# Substitutions in an antibody Fv against an HMA domain-containing protein

Target, an HMA domain-containing protein from Bacteroidota (possibly a single domain of it): MQKIYFTVMIKVILYSWNEGLKKVSLTKLQIDLLGKSLKESKSNVDLLLEGNKVIFEVENPDLAKVFLHEADKLGVNCKMFVE

Starting Fv: VH: EVQLVQSGAEVKEPGSSVKVSCKASGGTFSSLNISWVRQAPGQGLEWMGVIILLVGKPNYAQKFQGRVTITADESTTTVYMELSSLRSDDTALYYCAREHWLDGDDDDDTQFFDPWGQGTLVTVSS VL: AIRMTQSPSSLSASVGDRVTITCRASQSIDNFLNWYQQKPGKAPKVLIYGASSLQSGVPSRFSGSGSGTDFTLTISRLQPEDFATYYCQQYMDRFVSFGGGTKVEIK

The two are predicted to dock like this:
Amino acid sequence: MQKIYFTVMIKVILYSWNEGLKKVSLTKLQIDLLGKSLKESKSNVDLLLEGNKVIFEVENPDLAKVFLHEADKLGVNCKMFVE
Amino acid sequence: EVQLVQSGAEVKEPGSSVKVSCKASGGTFSSLNISWVRQAPGQGLEWMGVIILLVGKPNYAQKFQGRVTITADESTTTVYMELSSLRSDDTALYYCAREHWLDGDDDDDTQFFDPWGQGTLVTVSS
Amino acid sequence: AIRMTQSPSSLSASVGDRVTITCRASQSIDNFLNWYQQKPGKAPKVLIYGASSLQSGVPSRFSGSGSGTDFTLTISRLQPEDFATYYCQQYMDRFVSFGGGTKVEIK
């Protein structure tokens, strides 16, 4: 029997933002939880502010949940789903 | 404001381990990122790793991967750094430092270490 | 990891001199660079952040410039309290690193 290992990817989608969004805190959250570079993290915040959706693929479901909760506190409208 | 106070100097034998503590006060402990930086006598600063206290997640410099362990105890607001398999070139002053982010809104998303602990001298006897 | 090459490793200067210290990154780090000052027996203290921004309380004789891979710290008129060791530090990614340091000594 062949063993196949799958990495379950969770998508976290930032789809809009509310007045008062904490931009620097959202940059920091990406670095701290998702391991993004500062440059990429700032770019993602800029994309969101410009009206684009930002999608992250996260392997750890607990980390994805923490990210969603913290992002929501920062003024980001977001959701997650398993692919 | 945030203050970092470290444990006292230690003298260790080669092959042993050392565990240095860094007690944080001020601010909210779970929101801190705490790095460890060492400095051998007459040498430069060397980053060892960080703990992201929000999720208790450490990240280690490749040089120290496998020998360093960074942990935290929220009940005592203390971060620990343990370095194992000590050798004479591990003799150094070990600092903890908080990763500080500036309150900025434009292109100045910046971070630097502030404050630092007072440093802990670890001497590995020859 | 991103390597930071700092030069010179030491220099001797007199009070009033203009001092220039350089730092080079092994890859582009945009402007994600800090400069620290360290005096004997003390922890490092940030002087310049974001390559060129002066930290509060730091005298205006300190200035930083550069982007990409090449960076400079300048002290326009060296004062007695400026004899110290200076470090650059990149924060382009999670794995930060320091330059080797530049010791500025009295001539």

The site was mostly helical. It mixed target lysines (K23, K28, K39, K42) with hydrophobic residues (I31, L33, L38, V66), polar T27 and acidic D32 and E70. Numbering runs sequentially along each chain, with no antibody scheme. All structures and binding effects here were computed, not measured. Each candidate was built on and compared with the baseline, the best design up to that point.

## 1. Heavy-chain F112A, light-chain M92E

Heavy-chain F112 had no persistent target contact, while light-chain M92 lay against target K39 and shared a backbone hydrogen bond with L38. With both substitutions applied, predicted binding was greatly reduced. No reliable pose emerged, and neither change could be blamed alone.

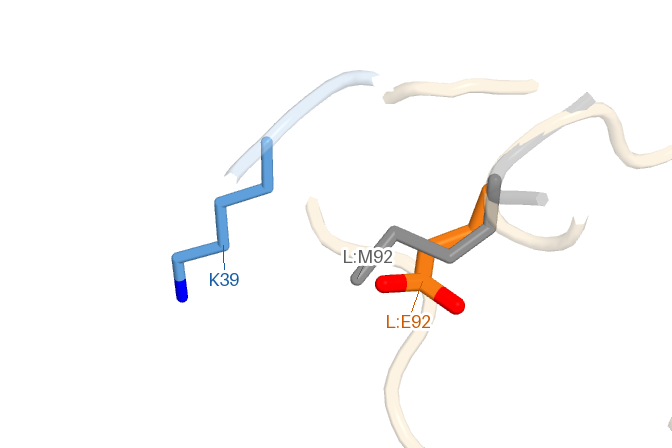
Light-chain M92E overlaid on the earlier pose, with the old side chain gray, the new one orange and target K39 blue. Throughout, dashed lines are the polar contacts of just the one model drawn; the text follows the consensus of the predictions, so the two can differ.

## 2. Heavy-chain L54W

L54, in CDR-H2, rested against target E70. What L54W produced was much weaker predicted binding. The complex could not be modelled reliably; the indole may have been too bulky for this position.

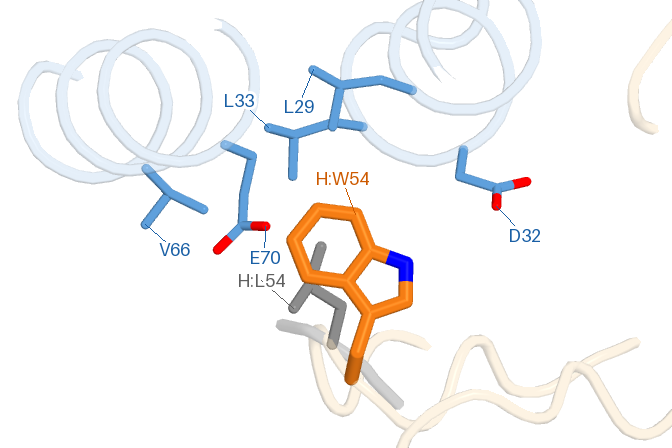
Heavy-chain L54W with target L29, D32, L33, V66 and E70.

## 3. Heavy-chain D109E, light-chain M92L

Heavy-chain D109 hydrogen-bonded to target T27 and touched K42; light-chain M92 met target L38 and K39. Predicted affinity for the pair came back essentially flat, and neither was kept. Heavy-chain E109 added a target V24 contact and a K42 salt bridge, while light-chain L92 retained only the backbone bond to target L38. Gains and losses may have cancelled.

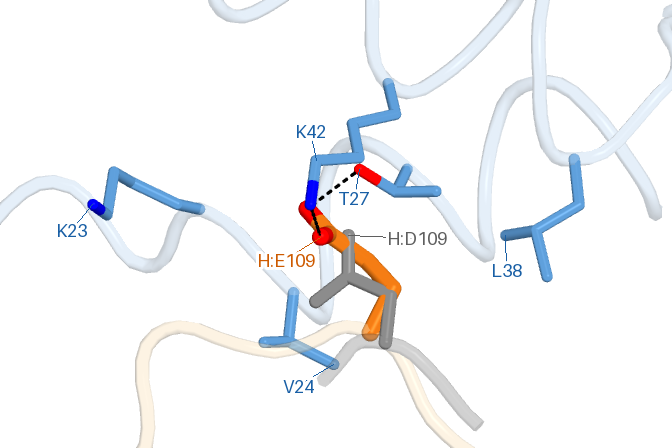
Heavy-chain D109E with target V24, T27 and K42.

## 4. Heavy-chain V55M and W101Q

V55 sat against target L33 and V66, and W101, in CDR-H3, covered target K28, I31 and L38. The pair appeared to leave predicted affinity far lower. The pose was unresolved. Lost aromatic surface or crowding by methionine could have been responsible.

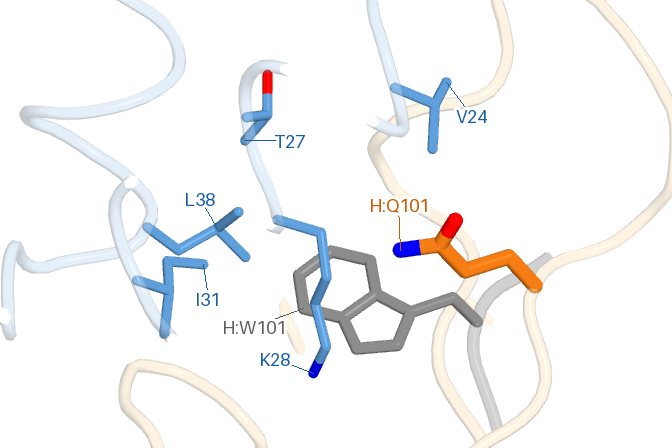
Heavy-chain W101Q with target K28, I31 and L38.

## 5. Light-chain D30T

D30, in CDR-L1, lay against target K39 and formed a salt bridge with it. The affinity prediction showed no real departure from the baseline, so D30 stayed. Threonine kept the contact without the charge, suggesting that this bridge contributed little.

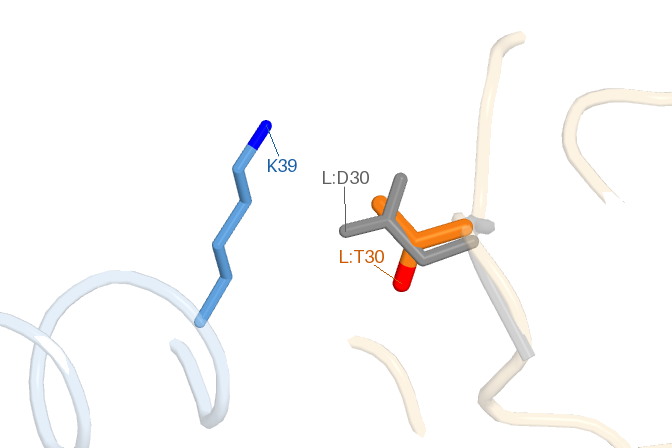
Light-chain D30T with target K39.

## 6. Light-chain R94V

R94, in CDR-L3, only grazed target I31 and D32. With R94V applied, predicted binding was roughly maintained, and the baseline stood. The Fv adopted a different pose, however, with V94 against target Y15, N77 and K79 and a backbone hydrogen bond to K79. The tie therefore said little about the original site.

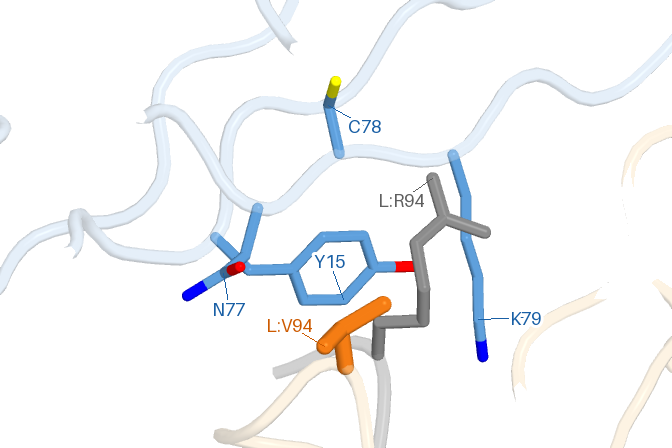
Light-chain R94V with target Y15, N77 and K79, the old binder overlaid on the new pose.

## 7. Heavy-chain W101F

W101 spanned target K28, I31 and L38. What W101F produced was weaker predicted binding, without a dependable pose. Aromatic character alone was apparently insufficient, and the indole's size or shape probably mattered.

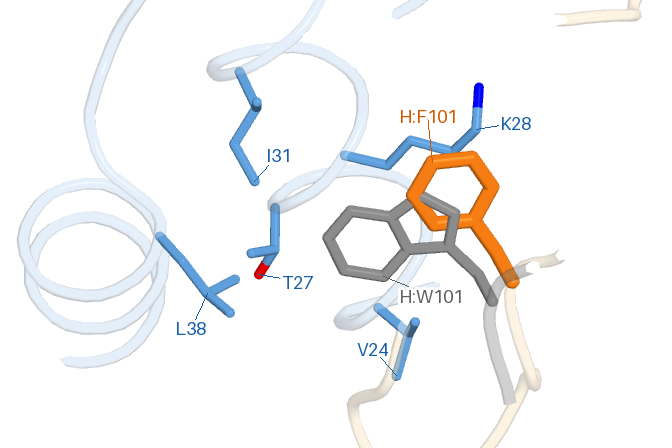
Heavy-chain W101F with target K28, I31 and L38.

## 8. Heavy-chain D105Q, light-chain Y91S

Heavy-chain D105 made a backbone hydrogen bond to target K23, and light-chain Y91 leaned on target L38. Computed affinity registered as about level, and the pair was set aside. Heavy-chain Q105 lost steady contact and light-chain S91 merely brushed target L38. Light-chain F32 newly reached target K42, perhaps compensating.

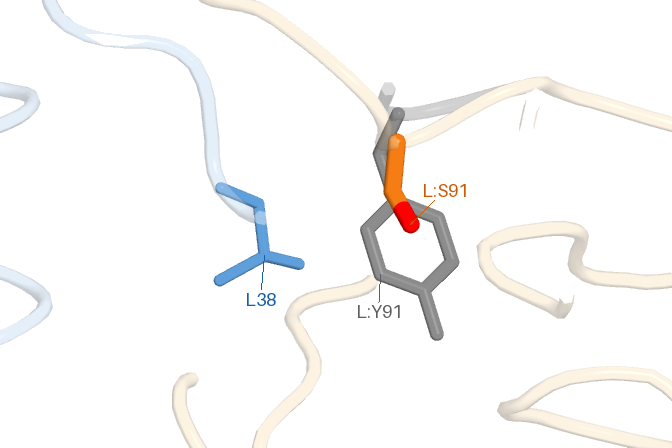
Light-chain Y91S with target L38.

## 9. Heavy-chain I52M

I52, in CDR-H2, pressed against target D32. It seemed that I52M left predicted affinity much lower. No trustworthy pose was found; flexible methionine may have been a poor substitute for a compact, β-branched shape.

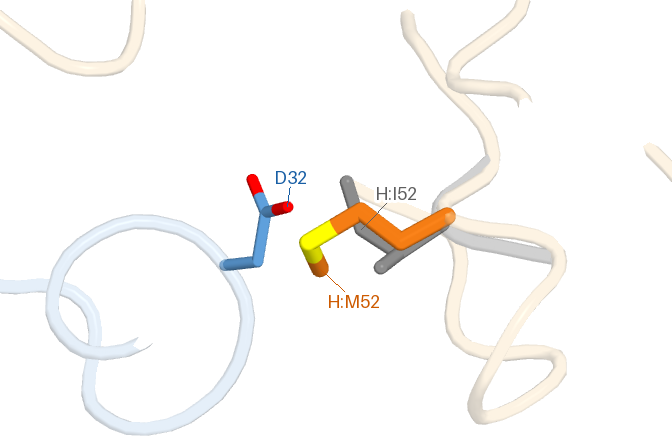
Heavy-chain I52M overlaid on the earlier pose, with target D32.

## 10. Heavy-chain V55A and D107I

V55 contacted target L33 and V66, and D107 made a backbone hydrogen bond to target K42. Predicted affinity declined from the baseline, and the pose became uncertain. Alanine may have underfilled the hydrophobic patch, or isoleucine may have disturbed CDR-H3.

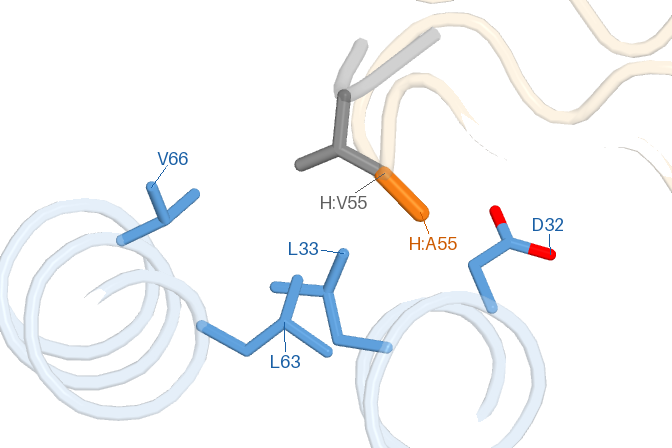
Heavy-chain V55A with target D32, L33, L63 and V66.

## 11. Light-chain Y91L

Y91 rested on target L38. With Y91L applied, modelled binding was reduced, and no clear pose remained. Serine had been tolerated here alongside heavy-chain D105Q, so leucine's branched shape may have mattered more than the missing ring.

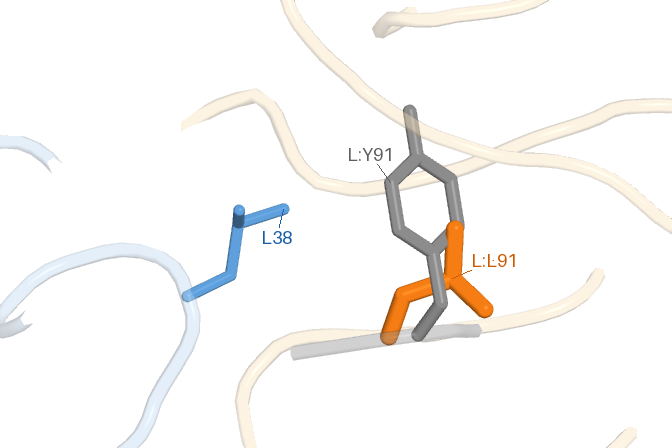
Light-chain Y91L with target L38.

## 12. Heavy-chain V55P and D108N

V55 met target L33 and V66, whereas D108 hardly reached target K42. What the pair produced was weaker predicted binding, with no settled pose. Proline may have distorted CDR-H2, although the lost charge could also have contributed.

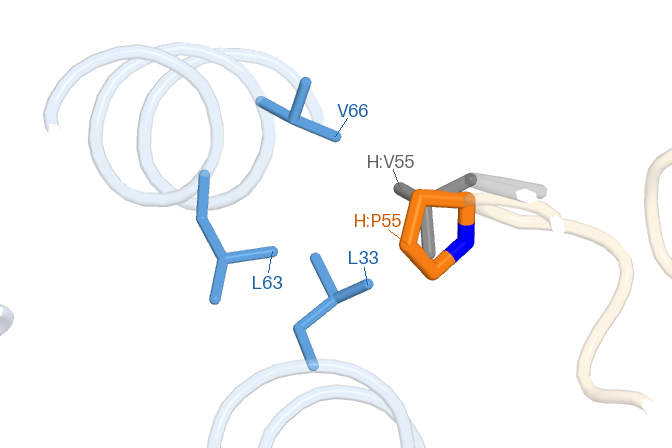
Heavy-chain V55P with target L33, L63 and V66.

## 13. Light-chain M92W

M92 touched target K39 and bonded backbone to backbone with L38. Predicted affinity for M92W went up, and this candidate became the baseline. Tryptophan kept both interactions and added target S37, so broader coverage of that loop may have helped.

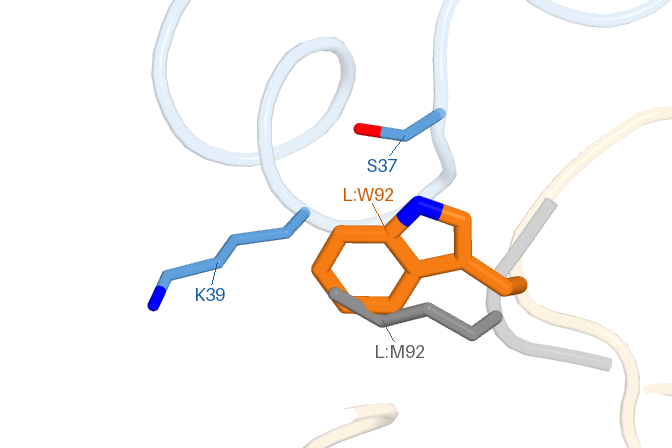
Light-chain M92W with target S37 and K39.

## 14. Heavy-chain I52V, light-chain F32L

Heavy-chain I52 contacted target D32, and light-chain F32 lay across target L38 and K39. The pair appeared to leave computed affinity far lower, with no credible pose. Both side chains shrank, and either could have loosened the fit.

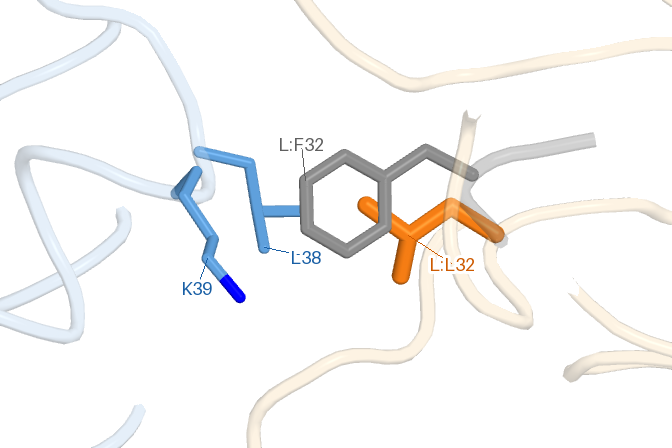
Light-chain F32L with target L38 and K39.

## 15. Heavy-chain L54W

L54 still touched target E70 when this substitution was repeated on the updated baseline. The affinity prediction showed a steep decline. The pose was again unresolved, consistent with too little room for tryptophan.

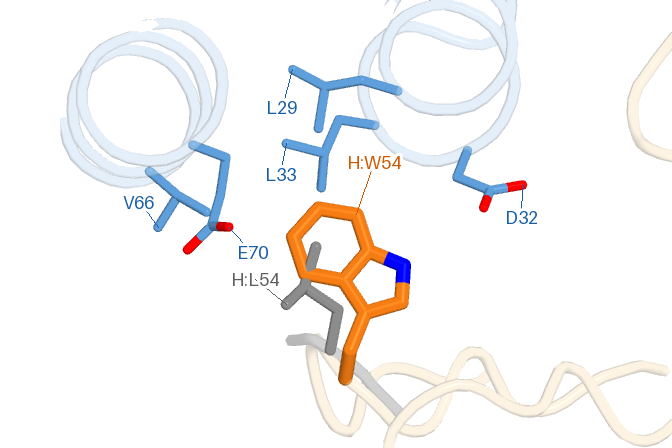
Heavy-chain L54W with target L29, D32, L33, V66 and E70.

## 16. Heavy-chain D106Y and D109A

D106 had no lasting target contact, and D109 now simply rested against target K42. With both applied, predicted binding was enhanced, and the pair entered the baseline.

Heavy-chain Y106 settled among target K23, V24, V45 and D46, hydrogen-bonding to K42 and D46. Heavy-chain A109 only skimmed target L38 and K42, and light-chain R94 lost a contact with target I31. Tyrosine's combination of ring and hydroxyl plausibly suited this partly polar surface, but its effect was not separated from the alanine's.

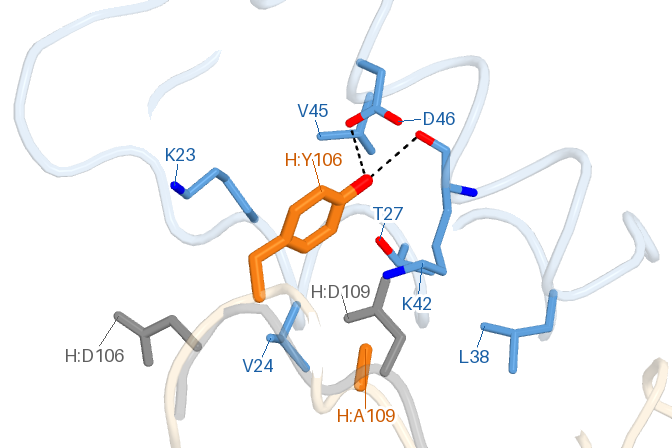
Heavy-chain D106Y and D109A with target K23, V24, K42, V45 and D46.

## 17. Light-chain W92T

W92 covered target S37 and K39 and held the backbone bond to L38. What W92T produced was tighter predicted binding, and it was carried forward. Threonine kept only the backbone bond, and light-chain D30 lost its close fit against target K39. The contacts did not explain the gain, but bulk at light-chain 92 was evidently unnecessary.

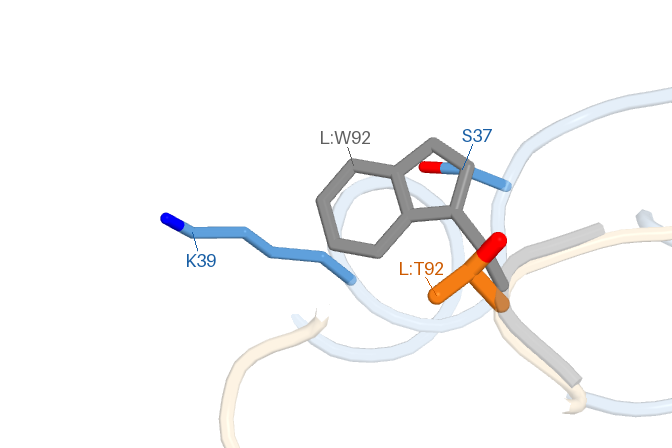
Light-chain W92T with target S37 and K39.

## 18. Heavy-chain T110G and Q111W

Neither CDR-H3 residue had touched the target consistently. Computed affinity for the pair rose, and both were kept. Heavy-chain W111 lay against target I31, while heavy-chain G110 grazed target L38, which heavy-chain W101 no longer covered. The new hydrophobic contact may have helped, with glycine perhaps letting the loop adjust; neither was tested alone.

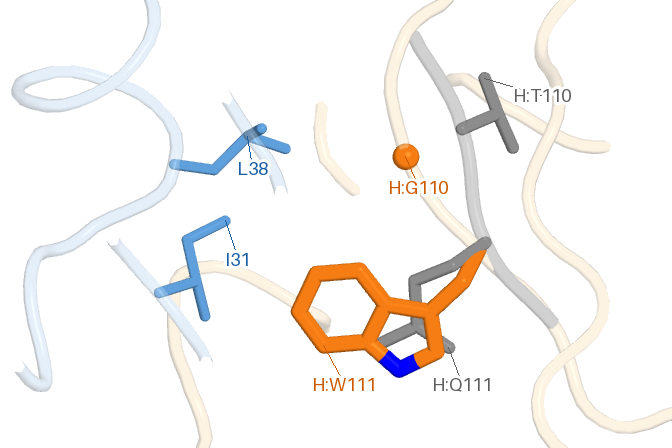
Heavy-chain Q111W and T110G with target I31 and L38.

## Final design

Candidate 18 was the best overall, with far stronger predicted binding than the start and a confidently modelled interface. It carried heavy-chain D106Y, D109A, T110G and Q111W, plus light-chain M92T.

Final Fv: VH: EVQLVQSGAEVKEPGSSVKVSCKASGGTFSSLNISWVRQAPGQGLEWMGVIILLVGKPNYAQKFQGRVTITADESTTTVYMELSSLRSDDTALYYCAREHWLDGDYDDAGWFFDPWGQGTLVTVSS VL: AIRMTQSPSSLSASVGDRVTITCRASQSIDNFLNWYQQKPGKAPKVLIYGASSLQSGVPSRFSGSGSGTDFTLTISRLQPEDFATYYCQQYTDRFVSFGGGTKVEIK

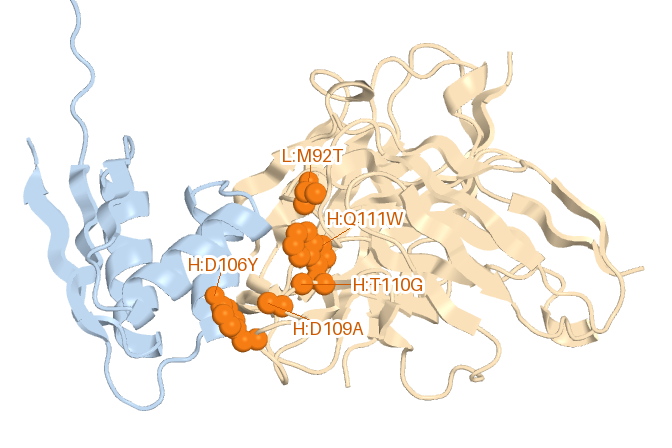
The final complex, with the target pale blue, the binder pale orange and side chains that differ from the start as orange spheres.

## What the predictions favored

The predictions favored large aromatics in CDR-H3. Heavy-chain W101 covered target K28 and I31, heavy-chain W111 joined it at I31, and heavy-chain Y106 combined nonpolar contact with hydrogen bonds to target K42 and D46. The two new aromatics arrived together with small residues at heavy-chain 109 and 110.

In CDR-H2, they favored the original aliphatic residues: heavy-chain I52, L54 and V55 against target D32, E70 and L33, respectively. The evidence for V55 came only from paired substitutions.

Around target L38 and K39, the best design retained light-chain F32 and Y91. Light-chain 92 supplied a backbone hydrogen bond, with threonine the preferred residue among those tried.

The single substitutions to avoid were heavy-chain I52M, L54W and W101F, and light-chain Y91L. Despite the target's many lysines, candidates that gained or lost a salt bridge to one showed little change in predicted affinity, suggesting that shape and close fit mattered more than added negative charge.